Edits to a minibinder against a MoaD/ThiS family protein

The starting design is a helical minibinder of 90 residues that sits against a MoaD/ThiS family protein, mainly through its second, third and fourth helices. Every structure and effect described here is computed, and none has been confirmed by experiment.

Target sequence, possibly one domain of the protein: MPVTVRIPAPLRKVTNDKDRVEVDAENLADMVQAMEEQYPGIKERLLDEAGELRHFVNIYVNGEDVQFLDGLETAISESDEVSIVPAVAGGLN

Starting design: SPELARRERELREEAAELLREILEKGVSEGELKELLAQIRERLKEILIVQLLKRGVSEADAEKYGKEFRDWLAELDNKEMVEFAKETFGQ

Co-folded model of the target and the binder:
């Protein structure tokens, strides 16, 4: 069963204007790779040249920022909600 | 740091004002480009402030802020307006 990923406005050109996409993945690294296979160009928007998440891109799994979990190694499953959120877009705090 | 929190509020207010100018007026293409460039500069500075609050060095915060500004500059004007509305809207 696929994982649903919420897509922010700055990435929607790459996802053909979809505000959510579905991919099969067992962790965030696999998620990014699976997204790249469906939407070429999205990996470069999410990861730097070293393959690390860009400092101005946050990923939340069920509302929890993955920098406080296992980062790209964070496990995900079909019941999880994943959101990609550019820094500053979350507003206060 | 109360000073950093105040600086962030000031930057957000400035960006919101620039956005309102875009949305309330019929701006020319040149004016739109200039106002969006000014919004991108505020977004860069907001990220820098947020990183400083988290203990990131000034050098690293400045580097990441510039990368964010450049990342945003890849958006066309419509996409940039949508992002600004998402960030500072209403």

On binder helix 2, Leu43, Ile46 and Gln50 gather around Val88 in a target loop. On helix 3, Phe68 lies against target Phe56 and Val88, while Trp71 nestles among target Pro10, Leu11, Arg45 and Phe56. On helix 4, Phe83 meets target Pro10, Pro86 and Ala89. Binder Glu74 and Glu86 form salt bridges with target Arg45 and Arg12, respectively. This design is the initial lead, and each candidate is built on, and compared with, the current lead.

The first candidate carries Glu86→Gln, and its predicted hold on the target is neither firmer nor looser. The neutral amide on helix 4 gives up the salt bridge to target Arg12 and a hydrogen bond to the backbone of target Ala9, only grazing both residues. Binder Glu67 meanwhile comes to rest against target Phe56. The lost bonds appear dispensable, and the lead is unchanged.

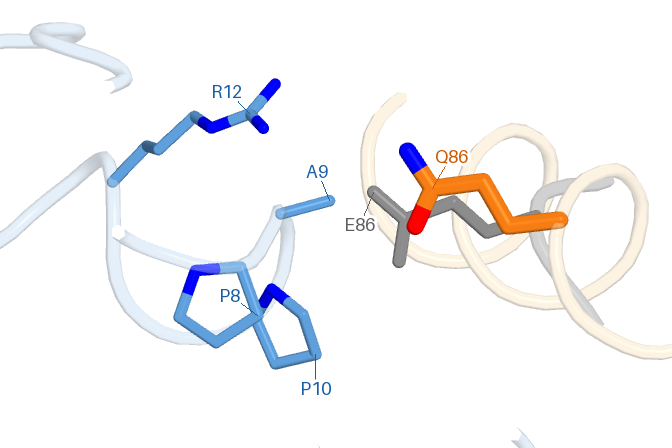
Glu86→Gln beside target Ala9 and Arg12, with the old side chain in gray, the new one in orange and target residues in blue. Only one of the repeated predictions is pictured each time, with dashes for its possible hydrogen bonds; a bond that most other predictions lack is treated as absent in the text.

With Glu67→Asp and Glu74→Arg installed on helix 3, the design is expected to be an equivalent binder. Either acid at position 67 only brushes target Phe56. Arg74 trades the salt bridge with target Arg45 for one with target Glu44, but brings its positive charge near target Arg45 and Arg54. Binder Tyr64 gains a hydrogen bond to target His55. These gains and costs may cancel, and neither edit is kept.

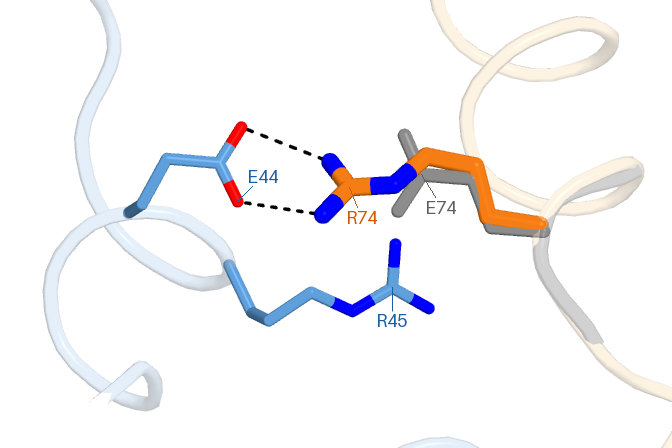
Glu74→Arg with target Glu44 and Arg45.

For Glu74→Thr, the prediction is that binding is down. Threonine still reaches target Arg45, with a hydrogen bond in place of the salt bridge, but the backbone of binder Trp71 loses its own bond to that arginine. Since the previous candidate tolerates losing the acid, charge alone is an unlikely explanation. A short, β-branched residue may instead unsettle this end of helix 3, and Glu74 stays.

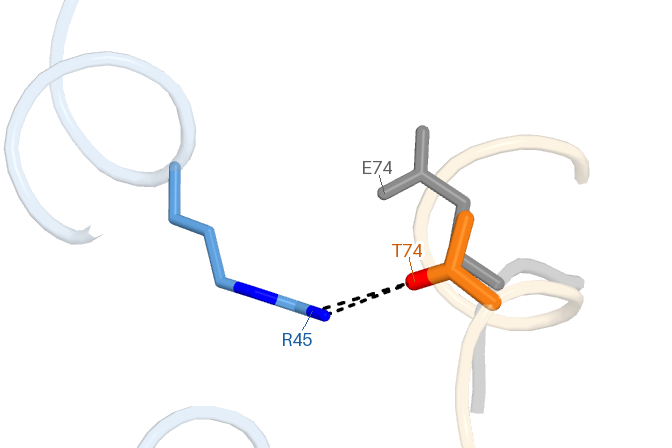
Glu74→Thr with target Arg45.

The modelled affinity conferred by Trp71→Tyr and Glu86→Trp trails that of the current lead by a wide margin. Tyr71 still touches target Arg45 and Phe56, but no longer reaches Pro10 or Leu11 and makes no hydrogen bond to Arg45. Trp86 leaves target Ala9 and Arg12 for Val85, Pro86 and Ala89, and the salt bridge from binder Glu74 also disappears. A smaller ring plausibly underfills the site at position 71, although this pair cannot apportion the loss. Both edits are dropped.

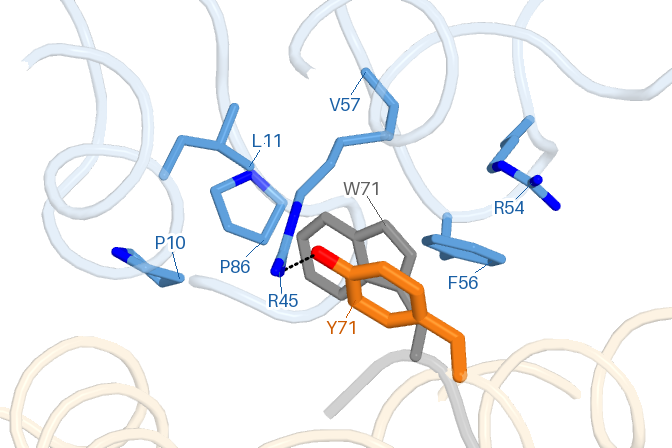
Trp71→Tyr among target Pro10, Leu11, Arg45 and Phe56.

For the candidate with Glu74→Tyr and Glu82→Val, computed binding persists essentially unchanged. Tyr74 lacks the salt bridge but lies along target Lys13 and Arg45, with a backbone hydrogen bond to Lys13. On helix 4, Val82 largely withdraws from target Ala9, while binder Glu79 gains a salt bridge to target Lys13. An aromatic ring against long basic side chains may compensate for the missing charge pair. The lead stays as it is.

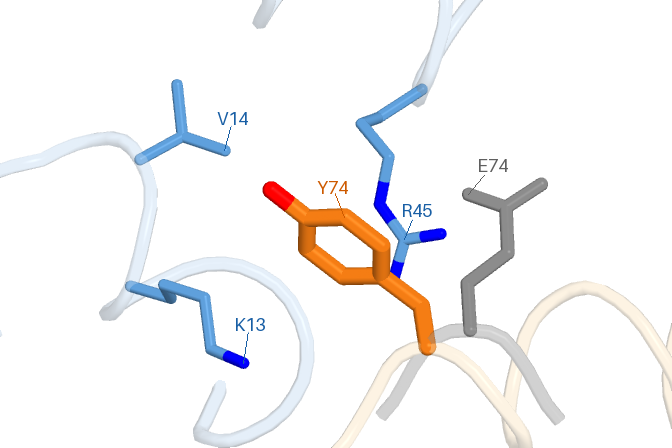
Glu74→Tyr with target Lys13, Val14 and Arg45.

Judged against the current lead, the Glu79→Asn candidate has a firmer predicted hold. The glutamate on helix 4 rests against target Lys13, whereas the shorter asparagine only skims Ala9, Arg12 and Lys13. The gains lie elsewhere: binder Lys78 forms a salt bridge with target Asp17, and binder Tyr64 hydrogen-bonds to target His55. Removing a neighbouring negative charge may free Lys78 to pair across the interface. Asn79 is carried forward.

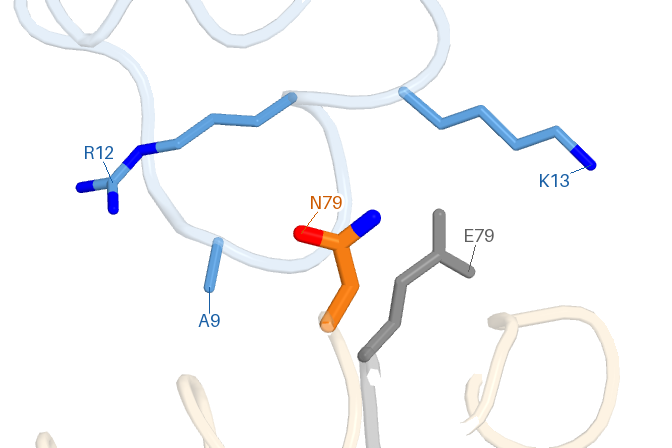
Glu79→Asn near target Ala9, Arg12 and Lys13.

With Trp71→Gln installed, the design is expected to be an inferior binder. Glutamine keeps contact with target Arg45 and Phe56, but loses Pro10, Val57 and Pro86 along with the hydrogen bonds to Arg45. New contacts from binder Leu47 to target Phe56 and from binder Leu72 to target Pro10 do not make up the difference. This single edit suggests that the largely nonpolar site needs the broad indole ring, and Trp71 is retained.

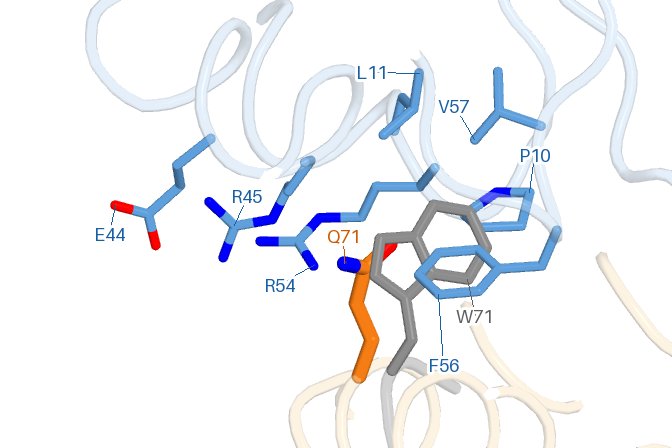
Trp71→Gln among target Pro10, Arg45, Phe56 and Val57.

The computed call for Arg54→Lys with Leu75→Thr is that binding is up. Neither side chain at position 54, on binder helix 2, engages the target consistently, and both at position 75, in the loop after helix 3, touch target Pro10. Nearby, binder Leu72, Glu74 and Asn79 settle against target Pro10, Arg45 and Ala9, respectively, though binder Arg12 loses its hydrogen bond to the backbone of target Val88. A smaller loop residue may let its neighbours approach, but neither edit can be credited alone. Both enter the lead.

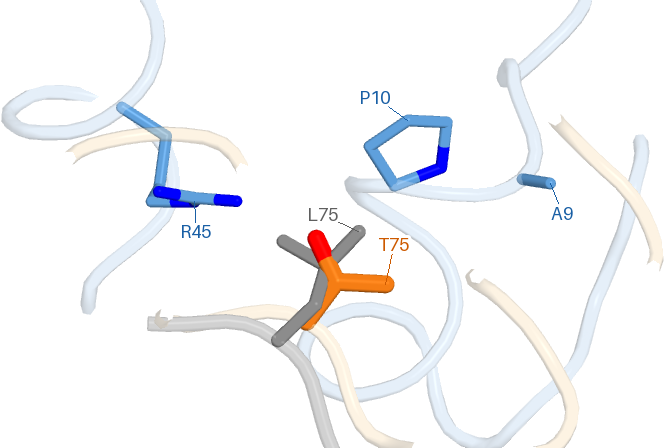
Leu75→Thr with target Ala9, Pro10 and Arg45.

The predicted affinity conferred by Thr87→Trp falls below that of the current lead. Threonine on helix 4 fits against target Val88 and Ala89, while tryptophan shifts to Ala87 and Val88. Binder Leu43 then loses target Val88, and binder Phe83 loses target Ala89. The bulky ring seems to prise this target loop away from its other partners, so Thr87 stays.

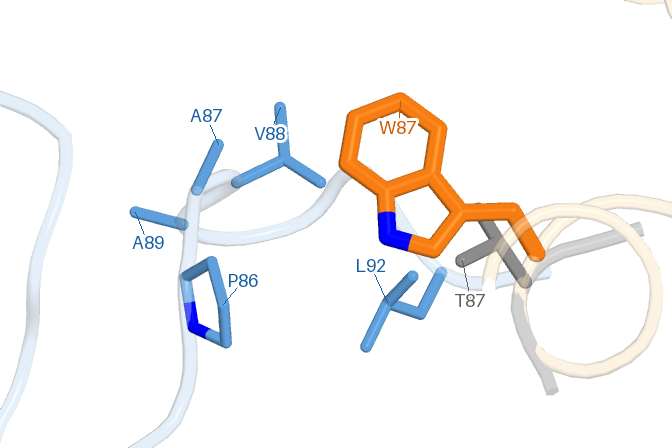
Thr87→Trp beside target Ala87, Val88 and Ala89.

For the candidate with Leu47→Tyr and Leu51→Asn, both on helix 2, modelled binding improves. Leu47 touches only target Ala87, whereas tyrosine also covers His55 and Phe56 and hydrogen-bonds to both the side chain and backbone of His55. Binder Glu67 bonds to the same histidine, and binder Arg12 regains the backbone of target Val88. Position 51 has no lasting contact before or after. The long, hydroxyl-tipped ring suits this partly polar patch and is the likelier contributor, although it is not tested alone. Both edits are carried forward.

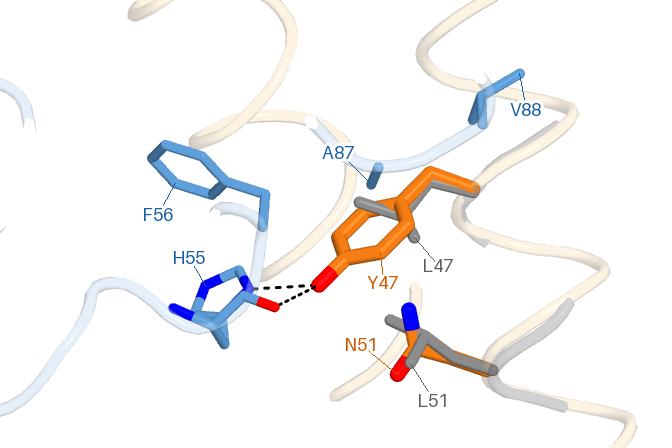
Leu47→Tyr and Leu51→Asn with target His55, Phe56, Ala87 and Val88.

The Glu86→Asp candidate is predicted to hold the target about as firmly as the current lead. The shorter acid no longer pairs with target Arg12 and only grazes Ala9, while binder Leu72 slips off target Pro10. As with glutamine here, the salt bridge seems to add little, perhaps because water competes for these charges. The edit is not kept.

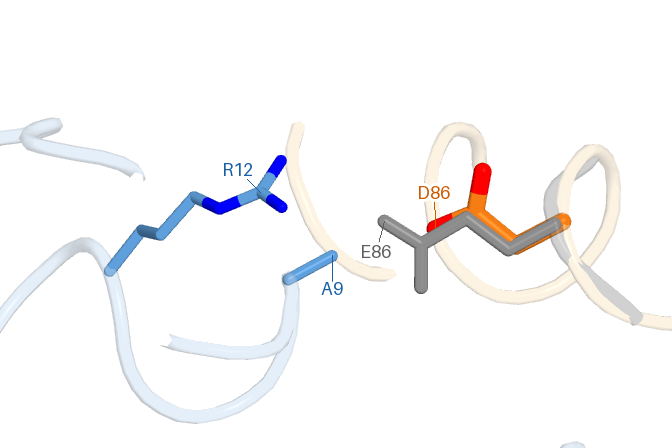
Glu86→Asp with target Ala9 and Arg12.

With Glu86→Trp installed alone, the binder is expected to perform about equally well. The ring exchanges the salt bridge to target Arg12 for nonpolar contact with Val85 and Ala89. This tolerance points to Trp71→Tyr as the main liability in the earlier pair, though the lead has changed since then. Glu86 remains.

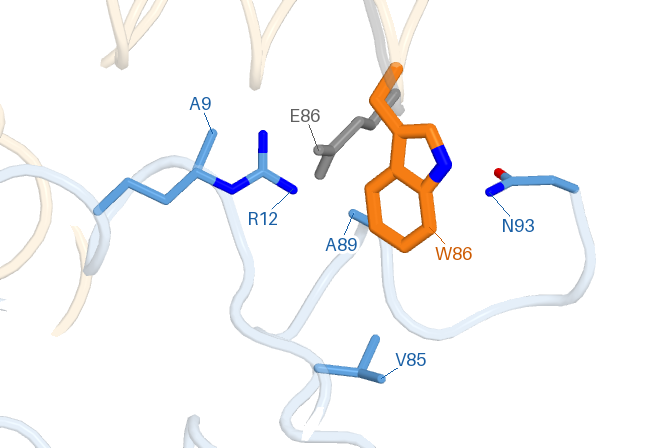
Glu86→Trp near target Arg12, Val85 and Ala89.

For Glu67→Gln, the prediction is that binding is flat. Acid and amide both hydrogen-bond to target His55 from helix 3, so this contact apparently has no need of a negative charge. The current lead stands.

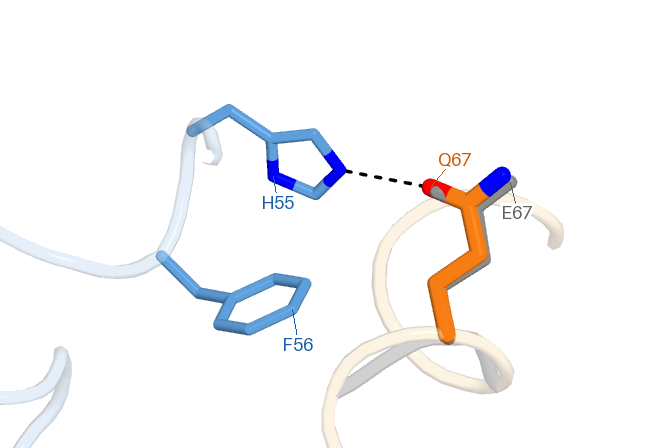
Glu67→Gln with target His55 and Phe56.

The computed affinity conferred by Leu43→Ile and Thr75→Val roughly equals that of the current lead. Isoleucine preserves the contact with target Val88, and valine that with target Pro10. Binder Phe68 picks up target Pro86, while binder Glu74 lies less closely against target Arg45. Valine resembles threonine in shape, which suggests that size matters more than the hydroxyl at position 75. Neither edit is adopted.

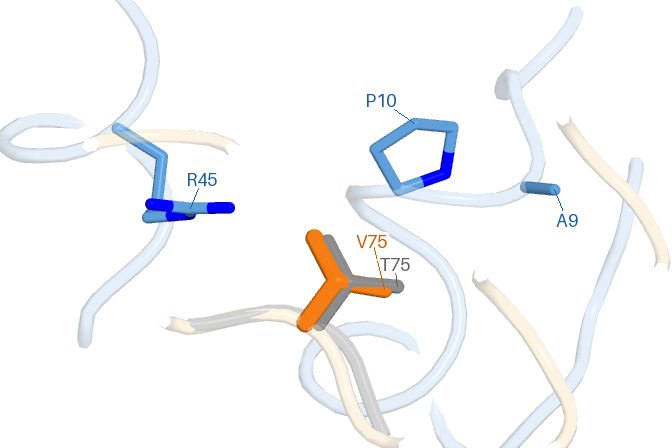
Thr75→Val with target Ala9, Pro10 and Arg45.

For the candidate with Trp71→Arg and Phe83→Ser, predicted binding deteriorates sharply. Of the surface that tryptophan covers, Arg71 retains only target Phe56. It pairs with target Glu44, but sits close to the like charges of target Arg45 and Arg54. Ser83 keeps target Pro10 and loses Pro86 and Ala89. Removing both aromatic rings probably hollows out the nonpolar centre of the interface, though their shares cannot be separated. Both edits are discarded.

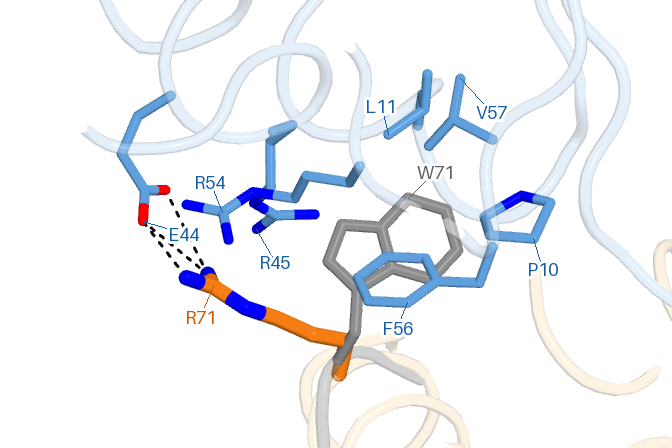
Trp71→Arg among target Glu44, Arg45, Arg54 and Phe56.

Against the current lead, the candidate with Tyr47→Met and Glu74→Pro has a looser modelled hold. Methionine touches target Phe56 and Val88 but gives up all contact with His55. Proline loses the salt bridge and scarcely reaches target Arg45. Lacking a backbone NH, it may also distort helix 3, which would fit binder Trp71 losing target Val57 and binder Thr75 losing target Pro10. Either edit could be responsible, and neither is kept.

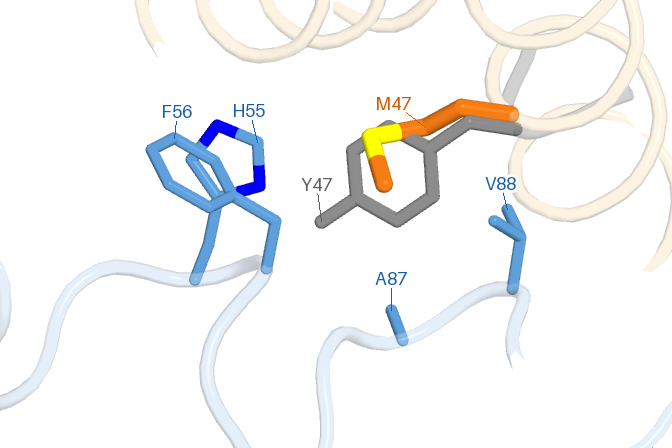
Tyr47→Met with target His55, Phe56, Ala87 and Val88.

With Thr75→Trp installed, the design is expected to be a far inferior binder. The new ring keeps target Pro10 and adds Pro86, but binder Trp71 loses target Pro10 and Leu11, as well as the hydrogen bond from its backbone to target Arg45. The two tryptophans appear to compete for the same space, and Thr75 is retained.

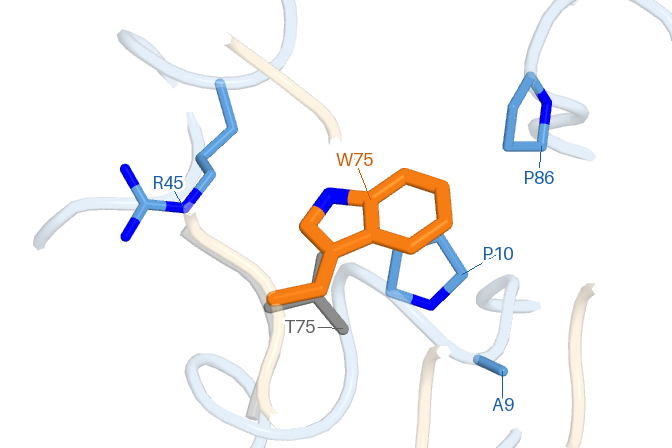
Thr75→Trp with target Pro10, Arg45 and Pro86.

The best design of the series combines Leu47→Tyr, Leu51→Asn, Arg54→Lys, Leu75→Thr and Glu79→Asn. It is predicted to bind far better than the starting design, and its interface is modelled with confidence.

Final design: SPELARRERELREEAAELLREILEKGVSEGELKELLAQIRERLKEIYIVQNLKKGVSEADAEKYGKEFRDWLAETDNKNMVEFAKETFGQ

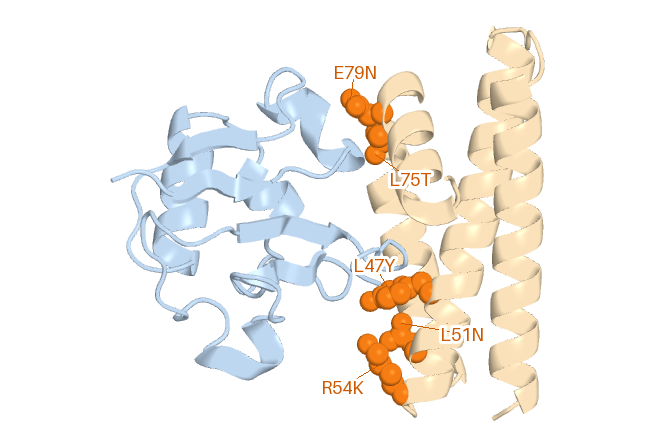
The final complex, with the target in pale blue, the binder in pale orange and the side chains that differ from the start as orange spheres.

Against this target, the predictions favor an aromatic centre built on binder Trp71, which spans target Pro10, Leu11, Phe56, Val57 and Pro86 and hydrogen-bonds to Arg45. Every candidate that replaces it fares worse. Binder Phe68 and Phe83 flank it, although neither is tested alone. The favored design also places tyrosine at position 47, where ring and hydroxyl both engage target His55, and an aliphatic residue at position 43 against target Val88.

Around that centre, the predictions favor compact binder side chains: threonine or valine at 75, threonine at 87 and a neutral asparagine at 79. Charge matters less at 67 and 86, and position 74 accepts glutamate or, in paired edits, arginine or tyrosine. The changes to avoid are smaller or charged replacements for Trp71, residues that suit a helix poorly at 74, such as threonine and probably proline, and tryptophan at 75 or 87, where the added bulk appears to displace contacts that the binder already makes.